The target is a bacterial protein containing a DUF1566 domain. Its site combines a helical stretch with neighboring loops and strands, and the binder is a nanobody (VHH).

Target sequence: MKAKKIATLILTVSAVHAAAEHHQTAVADHRSAAWQIEAYSTAAPEFIGRSATIIGISGDVLREGSNGWICQSANPRPVPEAGWSSAHEAMAACHDGEGMKWMTGYMAGEKPQMTRDTFMWMLHGDMGEDNTKPAVFDKGDSTPGEWIESGPHLMLMPKDPASLAHFPTNFDTGAPYVMFSGTDYAHLMIPVTGYYQYQPESAPK

Starting nanobody: QLQLVESGGGLVQAGGSMRLSCAASRNIAGGKMGWHRQAPGKQRELVAKIVLIVTDYADSVKGRFTISRDNTKNTVYLQMNSLKVEDTAVYYCAASDAFGKETYWGQGTQVTVSS

A model of the two together, with the target as the first chain:
Amino acid sequence: MKAKKIATLILTVSAVHAAAEHHQTAVADHRSAAWQIEAYSTAAPEFIGRSATIIGISGDVLREGSNGWICQSANPRPVPEAGWSSAHEAMAACHDGEGMKWMTGYMAGEKPQMTRDTFMWMLHGDMGEDNTKPAVFDKGDSTPGEWIESGPHLMLMPKDPASLAHFPTNFDTGAPYVMFSGTDYAHLMIPVTGYYQYQPESAPK
Amino acid sequence: QLQLVESGGGLVQAGGSMRLSCAASRNIAGGKMGWHRQAPGKQRELVAKIVLIVTDYADSVKGRFTISRDNTKNTVYLQMNSLKVEDTAVYYCAASDAFGKETYWGQGTQVTVSS
């Protein structure tokens, strides 16, 4: 026999309360496969992330995908012992095999060896960059006025960086703009809803 | 400044396995890490490298050696299986920061494969 409506309400409230309690005191295991799969797969729209391959912070495949997309932490900074504290701090990104070529070249300080243009999703944004040049990981080292801690966005990674020369470079208009203009790593930033959440002073006026 | 300390070398019979480790004095998770080796009378050669999760191997070791890293421990590993006498060399860990122009080298660890 089902408990009385009052007892059913208590069970229903208890289930909702238990979910809320998961947010209160539990120490999240940010090294776990479950946390990382959720954090990185949500860096793209659900129709991409649900079937993407997920790579963990140790380099292991946490989940084999089927759609040619790869989601992982793209943060070049040291990984904390406890793992990334959030998908934002992980700089979680989703991309394909061409995007992996871009990332590999970028991280190695070499020209990316692309065969075509590609796209990367970062729906959790990133921890900030100097808009004018790569390899700046702290705001204090950034060119004054050029630091941008982005929220949700899409990026176009060009085979030929010069193909982006006609786009603007300023990040404060809400329109797409070129980051790292004039370098081998020039790419188009495409803001989406929430882009300025971490740096509201840079939003268009 | 980056310091690299290799460990795990030694003597092993042909056909055996050995795992090398290299601990970095700080995290370079976005940078390049790798292993080179120098046999007596030969030039130092790349054995394996890793950038992010992308690995690359010398043809002479493909299928036998595996490079991996644990970014939370600032450590890169070289698992060497099916060892051959010609794998005998001093193995050096190498690393660069993300976008770094400088390559840092370990002191090297001897691997000797006996027949």
């Amino acid at each position: 026999m089902k408990a009385k409506k009052i007892a059913t309400l208590i069970l229903t409230v208890s289930a909702v309360h238990a979910a809320a309690e998961h947010h209160q005191t539990a120490v999240a295991d940010h090294r776990s496969a479950a946390w990382q799969i959720e954090a990185y797969s949500t860096a793209a729209p659900e129709f991409i992330g649900r079937s993407a391959t997920i790579i963990g912070i140790s380099g292991d495949v946490l989940r084999e995908g089927s759609n040619g997309w790869i989601c992982q932490s793209a943060n070049p900074r040291p990984v904390p012992e406890a793992g990334w504290s959030s998908a934002h701090e992980a700089m979680a990104a989703c991309h394909d095999g061409e995007g992996m070529k871009w990332m590999t070249g970028y991280m190695a300080g070499e020209k990316p060896q692309m065969t075509r243009d590609t796209f990367m999703w970062m729906l959790h944004g990133d921890m900030g960059e100097d808009n004018t040049k790569p390899a700046v990981f702290d705001k204090g080292d950034s060119t004054p006025g050029e630091w941008i801690e982005s929220g949700p966005h899409l990026m176009l990674m060009p085979k030929d960086p010069a193909s982006l020369a006609h786009f603007p470079t300023n990040f404060d208009t809400g329109a797409p703009y070129v980051m790292f203009s004039g370098t081998d790593y020039a790419h188009l930033m495409i803001p989406v809803t929430g882009y300025y959440q971490y740096q509201p002073e840079s939003a268009p006026k | 400044q980056l310091q690299l300390v290799e460990s795990g070398g030694g003597l092993v019979q042909a056909g055996g396995s050995m795992r090398l480790s290299c601990a970095a004095s700080r995290n370079i998770a976005g940078g390049k890490m790798g292993w080179h080796r120098q046999a007596p009378g030969k030039q130092r050669e790349l054995v394996a490298k890793i950038v992010l999760i992308v690995t690359d191997y010398a043809d002479s070791v493909k299928g036998r050696f595996t490079i991996s890293r644990d970014n939370t421990k600032n450590t890169v590993y070289l698992q060497m299986n099916s060892l051959k006498v010609e794998d005998t060399a001093v193995y050096y860990c190498a690393a660069s920061d993300a976008f770094g122009k400088e390559t840092y080298w370990g002191q090297g660890t001897q691997v000797t494969v006996s027949s």

All structures and effects on binding here are computational predictions, not experimental measurements. Numbering is sequential along each chain and follows no antibody scheme. Each trial makes substitutions in the reference, the best nanobody so far, and is compared with it.

Q: In the starting nanobody, N27 in CDR1 rests on target P78, and L52 in CDR2 on target M103 and M107. What do N27V and L52F do together?

A: The score is essentially unchanged, so neither is kept. V27 touches target V79 instead, while the larger F52 adds target Q72 and M100. Broader contact brings no evident benefit, though opposing effects could cancel.

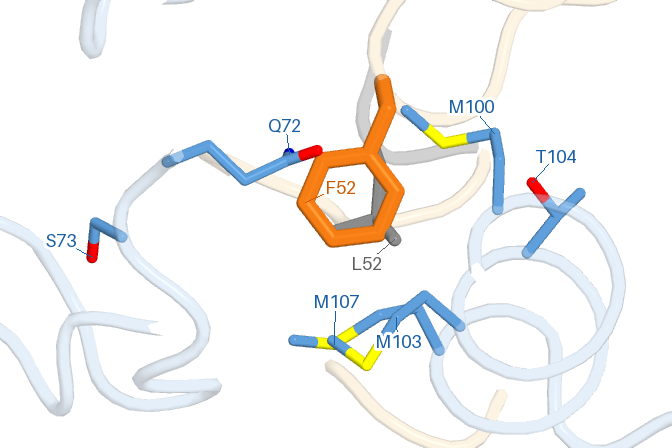
L52F near target Q72, M100, M103 and M107, with the old side chain gray, the new one orange and target residues blue. Here and below, any dashes link polar atoms that lie close in one sampled model; some don't hold up in repeat predictions, and the text doesn't count them.

Q: K101 in CDR3 has no stable contact with the target. How does K101R fare?

A: It scores about level with the reference and is set aside. Arginine preserves the positive charge and likewise finds no steady partner.

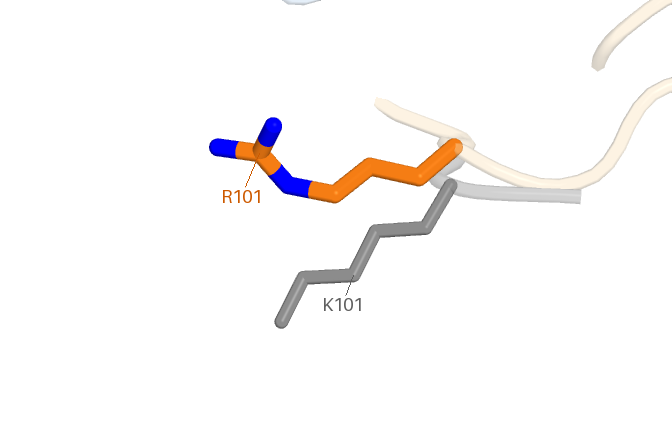
K101R, with no target residue near enough to draw.

Q: V51 in CDR2 lies against T104 and A108 of the target helix. What follows from V51Q?

A: The predicted effect is negative. Q51 touches target M107 and A108, and both it and binder V54 lose target T104. A long polar amide probably suits this surface less well than compact valine.

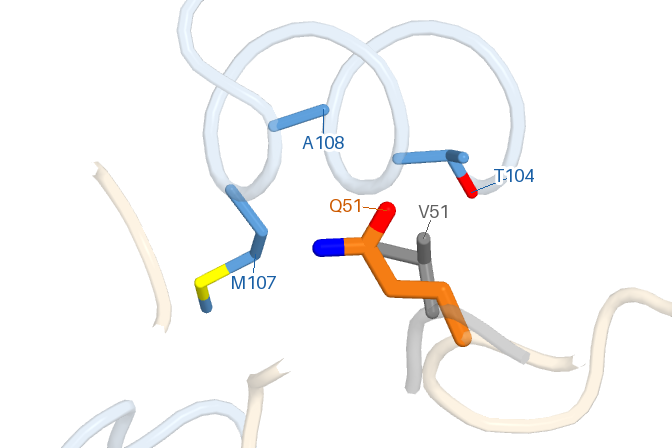
V51Q beside target T104, M107 and A108.

Q: What happens when L52V shortens the CDR2 side chain touching target M103 and M107?

A: The variant scores below the reference. V52 retains only target M107, suggesting that leucine's reach is needed to cover both methionines.

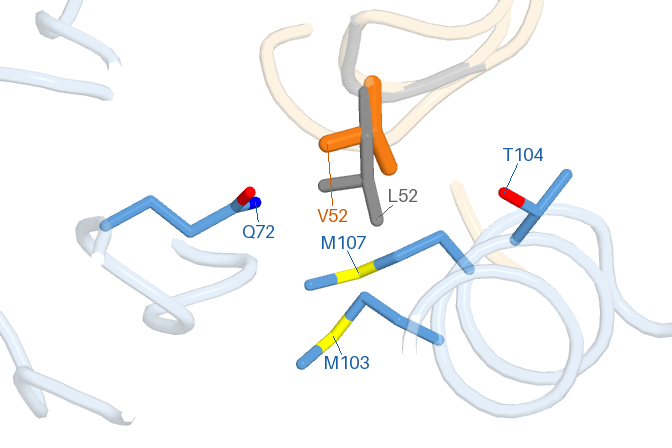
L52V with target Q72, M103, T104 and M107.

Q: F99 in CDR3 sits among target Y106, P134, A135 and F137, with a backbone hydrogen bond to target M107. What is the effect of F99Q?

A: It is predicted to improve binding and enters the reference. Q99 keeps the backbone bond, still touches target Y106 and A135, and adds a hydrogen bond to the Y106 backbone. Binder framework residue N71 also gains one to the backbone of target S58. The amide's bond, which phenylalanine cannot offer, plausibly outweighs the lost aromatic packing.

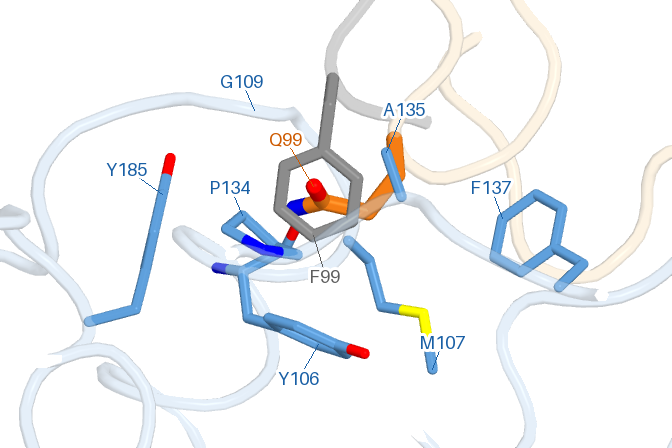
F99Q among target Y106, M107, P134, A135 and F137.

Q: In CDR1, G31 has no lasting target contact, and K32 forms a salt bridge with target E110. What comes of G31Y with K32V?

A: The result is a large predicted gain, and both are carried forward. Y31 meets target P78, and V32 meets target M107. Nearby, binder N27 gains a hydrogen bond with target E81, and the backbone of binder A29 pairs with that of target V79. Nonpolar packing and a better seated loop seem to more than repay the salt bridge, but neither substitution can be credited alone.

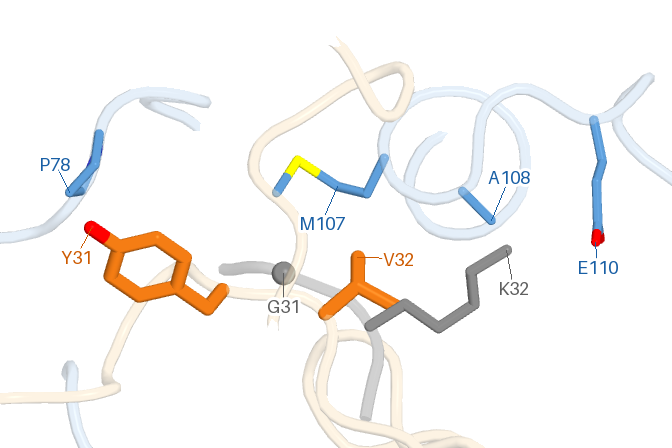
G31Y and K32V with target P78, M107, A108 and E110.

Q: G100 in CDR3 only grazes target M107. How does G100R compare?

A: It is far inferior by the score. R100 merely brushes target F137, while CDR1 loses backbone hydrogen bonds to target V79 and E81 and its packing on P78. Accommodating a bulky residue in place of glycine may shift the whole nanobody.

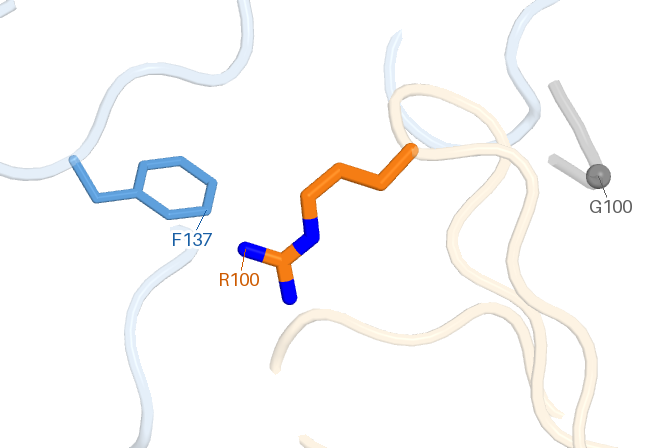
G100R near target F137, with the old binder overlaid on the new pose.

Q: Binder Y31 leans on target P78, and binder G100 lies at the edge of target M107. What if Y31F accompanies G100R?

A: The pair scores far below the reference. R100 now lies against target F137, but F31 leaves target P78 and the same CDR1 hydrogen bonds disappear. G100R could account for the loss by itself, so the value of the tyrosine hydroxyl remains unknown.

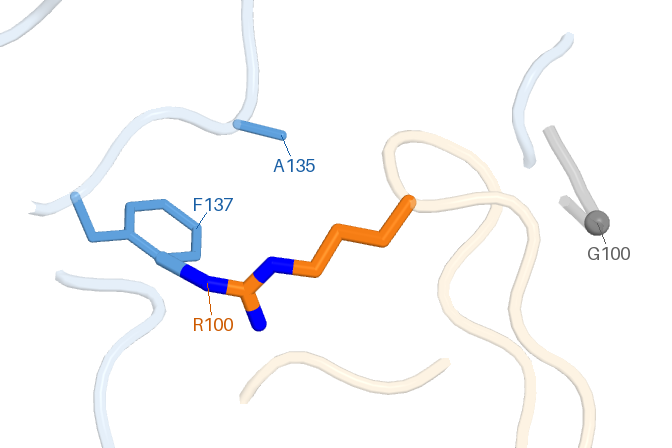
G100R near target A135 and F137, with the old binder overlaid on the new pose.

Q: In CDR1, A29 touches target V79 and pairs with its backbone, while Y31 contacts target P78. What do A29V and Y31D bring?

A: They bring a large predicted loss. V29 still touches target V79 but lacks the backbone bond, and D31 gives up target P78. A small carboxylate is probably a poor replacement for a ring against proline, although valine may share the blame.

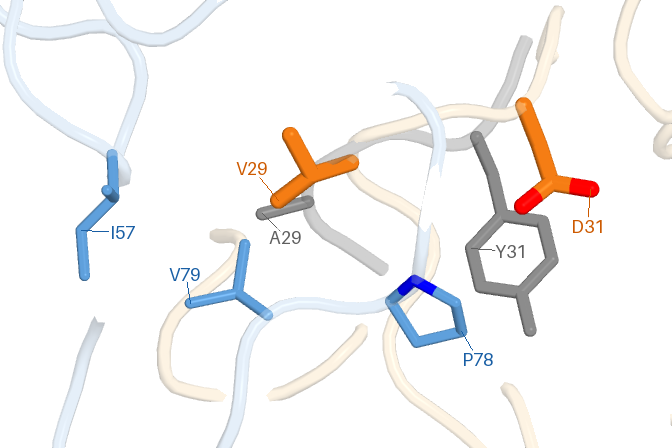
A29V and Y31D with target I57, P78 and V79.

Q: Binder Q99 hydrogen-bonds to the backbones of target Y106 and M107 and now touches target P134, A135 and Y185. How does Q99L score?

A: Its predicted effect is strongly negative. Leucine keeps the packing, adds some against target Y106 and G109, and preserves the M107 bond, but cannot hydrogen-bond to Y106. Together with F99Q, this points to the amide as the useful feature.

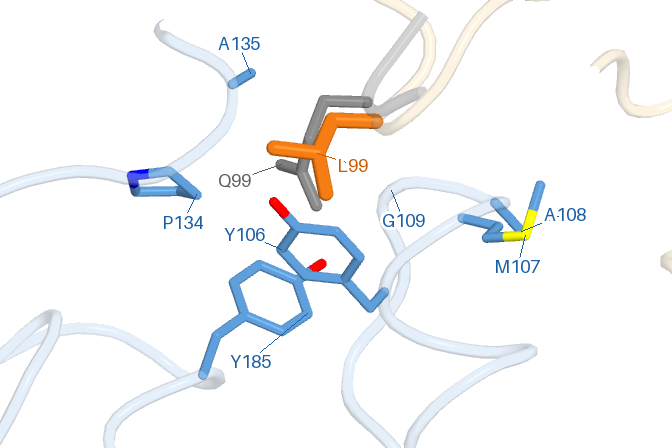
Q99L among target Y106, M107, G109, P134, A135 and Y185.

Q: V32 in CDR1 contacts target M107, and I53 in CDR2 nestles against target I55, G59 and M100. What results from V32A plus I53G?

A: The design falls far below the reference by the score. It cannot be placed reliably on the target, so its contacts are unknown. Removing nonpolar bulk from both loops is a plausible cause, with neither substitution isolated.

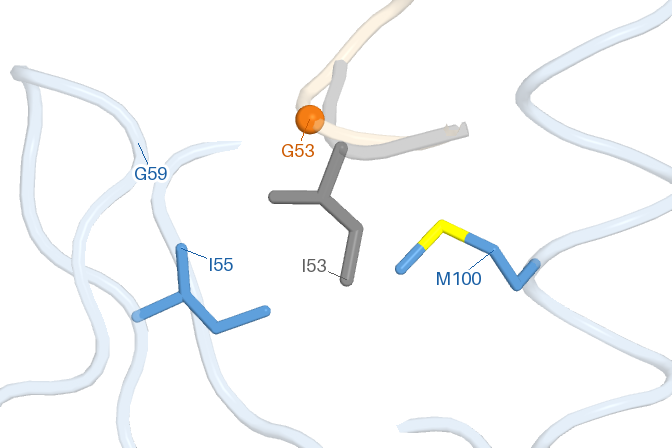
I53G with target I55, G59 and M100.

Q: Binder N27 hydrogen-bonds with target V79 and E81, while binder G100 hardly reaches target M107. What about N27L with G100Q?

A: They are predicted to impair binding greatly. L27 trades the hydrogen bonds for packing on the same residues, and Q100 bonds to the backbone of target A108. The cost may lie in losing asparagine's polar contacts, glycine's flexibility, or both.

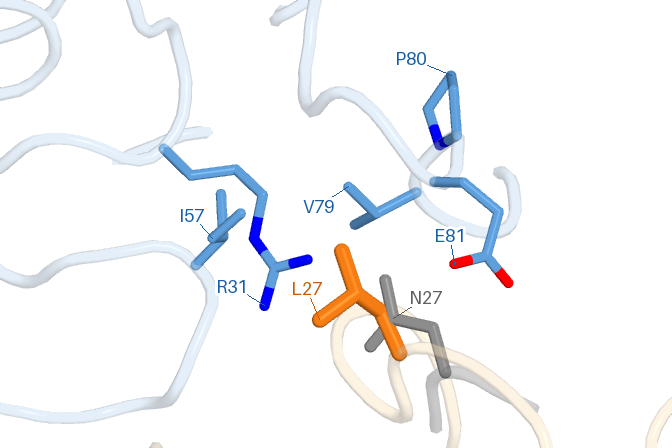
N27L near target V79, P80 and E81.

Q: R26 in CDR1 skims target E81, and V51 in CDR2 now rests on target T104 and M107. How do R26L and V51N fare?

A: The predicted loss is large, and the model gives no dependable placement from which to read contacts. As with V51Q, an amide may be unwelcome against the helix, but R26L could also contribute.

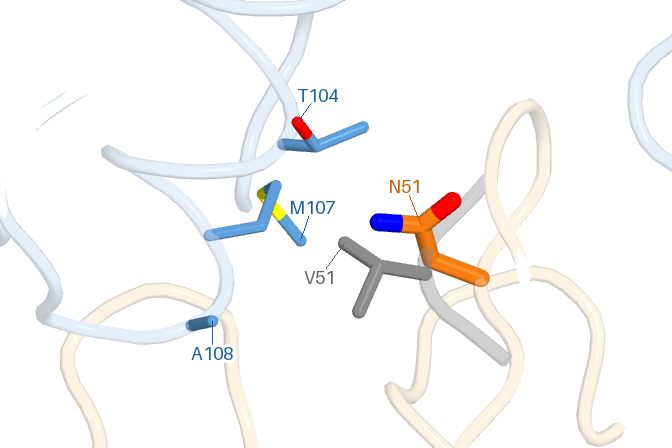
V51N beside target T104, M107 and A108, with the variant overlaid on the earlier design's pose.

Q: Binder Q99 bonds to the backbones of target Y106 and M107, and binder K101 now touches target A135 and bonds to its backbone. What does combining Q99L and K101R do?

A: The combination is far inferior by the score. R101 keeps the bond to target A135 and reaches F137, but L99 lacks the bond to target Y106, and CDR1 loses backbone bonds with target V79 and E81. Given its earlier result, Q99L is the likelier cause.

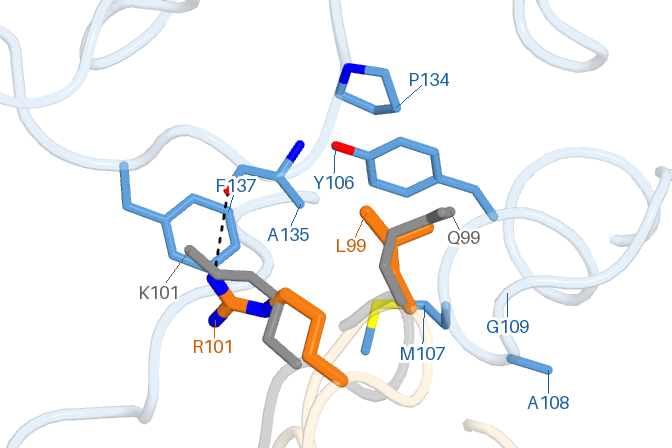
Q99L and K101R with target Y106, M107, A135 and F137.

Q: In CDR3, D97 makes only glancing contact with target M107, while K101 engages target A135. What happens with D97E and K101R?

A: This variant scores above the reference and replaces it. The longer E97 reaches target P78, and R101 keeps its contacts with target A135 while adding F137. Both preserve charge, so extra reach is a likely explanation. K101R alone is neutral in the starting design, but the contacts there differ, leaving each substitution's share unresolved.

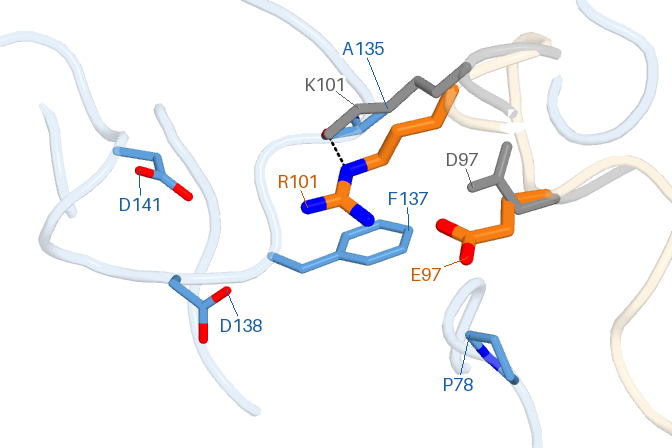
D97E and K101R with target P78, A135 and F137.

Q: K49 in CDR2 forms a salt bridge with target E110, and A98 in CDR3 touches target M107. What is the effect of K49E with A98V?

A: The predicted effect is negative, and the reference stands. E49 puts a negative charge beside target E110. V98 spreads onto target P76, Y106, A135 and F137, while binder L52 loses target M107. Charge repulsion is a likely cost, though crowding by valine cannot be excluded.

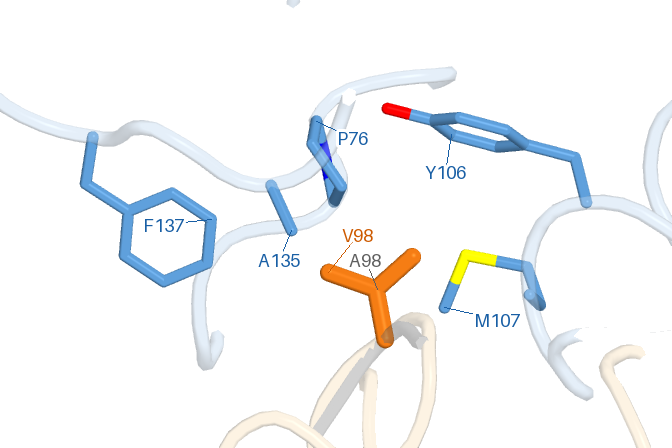
A98V among target P76, Y106, M107, A135 and F137.

The best design overall carries G31Y, K32V, D97E, F99Q and K101R. It scores far above the start, and its interface is modeled with confidence.

Final nanobody: QLQLVESGGGLVQAGGSMRLSCAASRNIAGYVMGWHRQAPGKQRELVAKIVLIVTDYADSVKGRFTISRDNTKNTVYLQMNSLKVEDTAVYYCAASEAQGRETYWGQGTQVTVSS

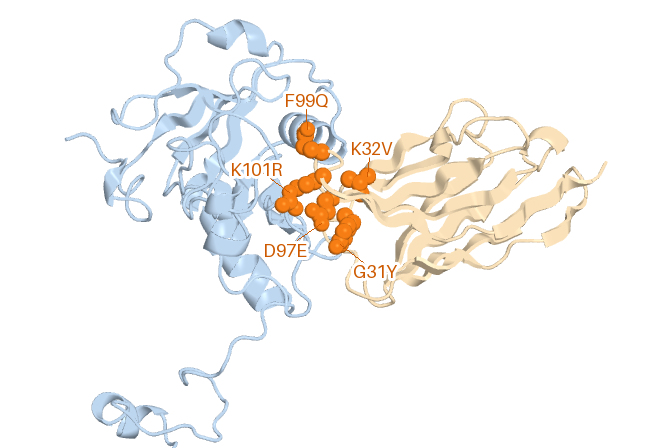
The final complex, with the target pale blue, the binder pale orange and side chains that differ from the start as orange spheres.

Against this target, the predictions favor a nonpolar center flanked by hydrogen bonds to the target backbone. Binder V32, V51, L52, I53 and V54 cover the target helix from M100 to A108, with I53 extending to target I55. Binder position 51 appears to want a compact nonpolar side chain, and position 52 at least leucine's reach.

On one flank, binder Y31 and E97 supply a ring and a long side chain against target P78, while binder N27 and small A29 hydrogen-bond along target V79 to E81. On the other, the predictions prefer glutamine at binder position 99 for the target Y106 backbone, with binder R101 reaching target A135 and F137. Binder K49 offers a positive charge to target E110.

Single substitutions argue against glutamine at binder position 51, valine at 52, phenylalanine or leucine at 99, and arginine in place of G100. Paired substitutions caution, less specifically, against trimming binder V32 and I53, removing the N27 amide, or placing acids at 31 and 49. Added packing tends to score poorly when it comes at the expense of hydrogen bonds to the target backbone.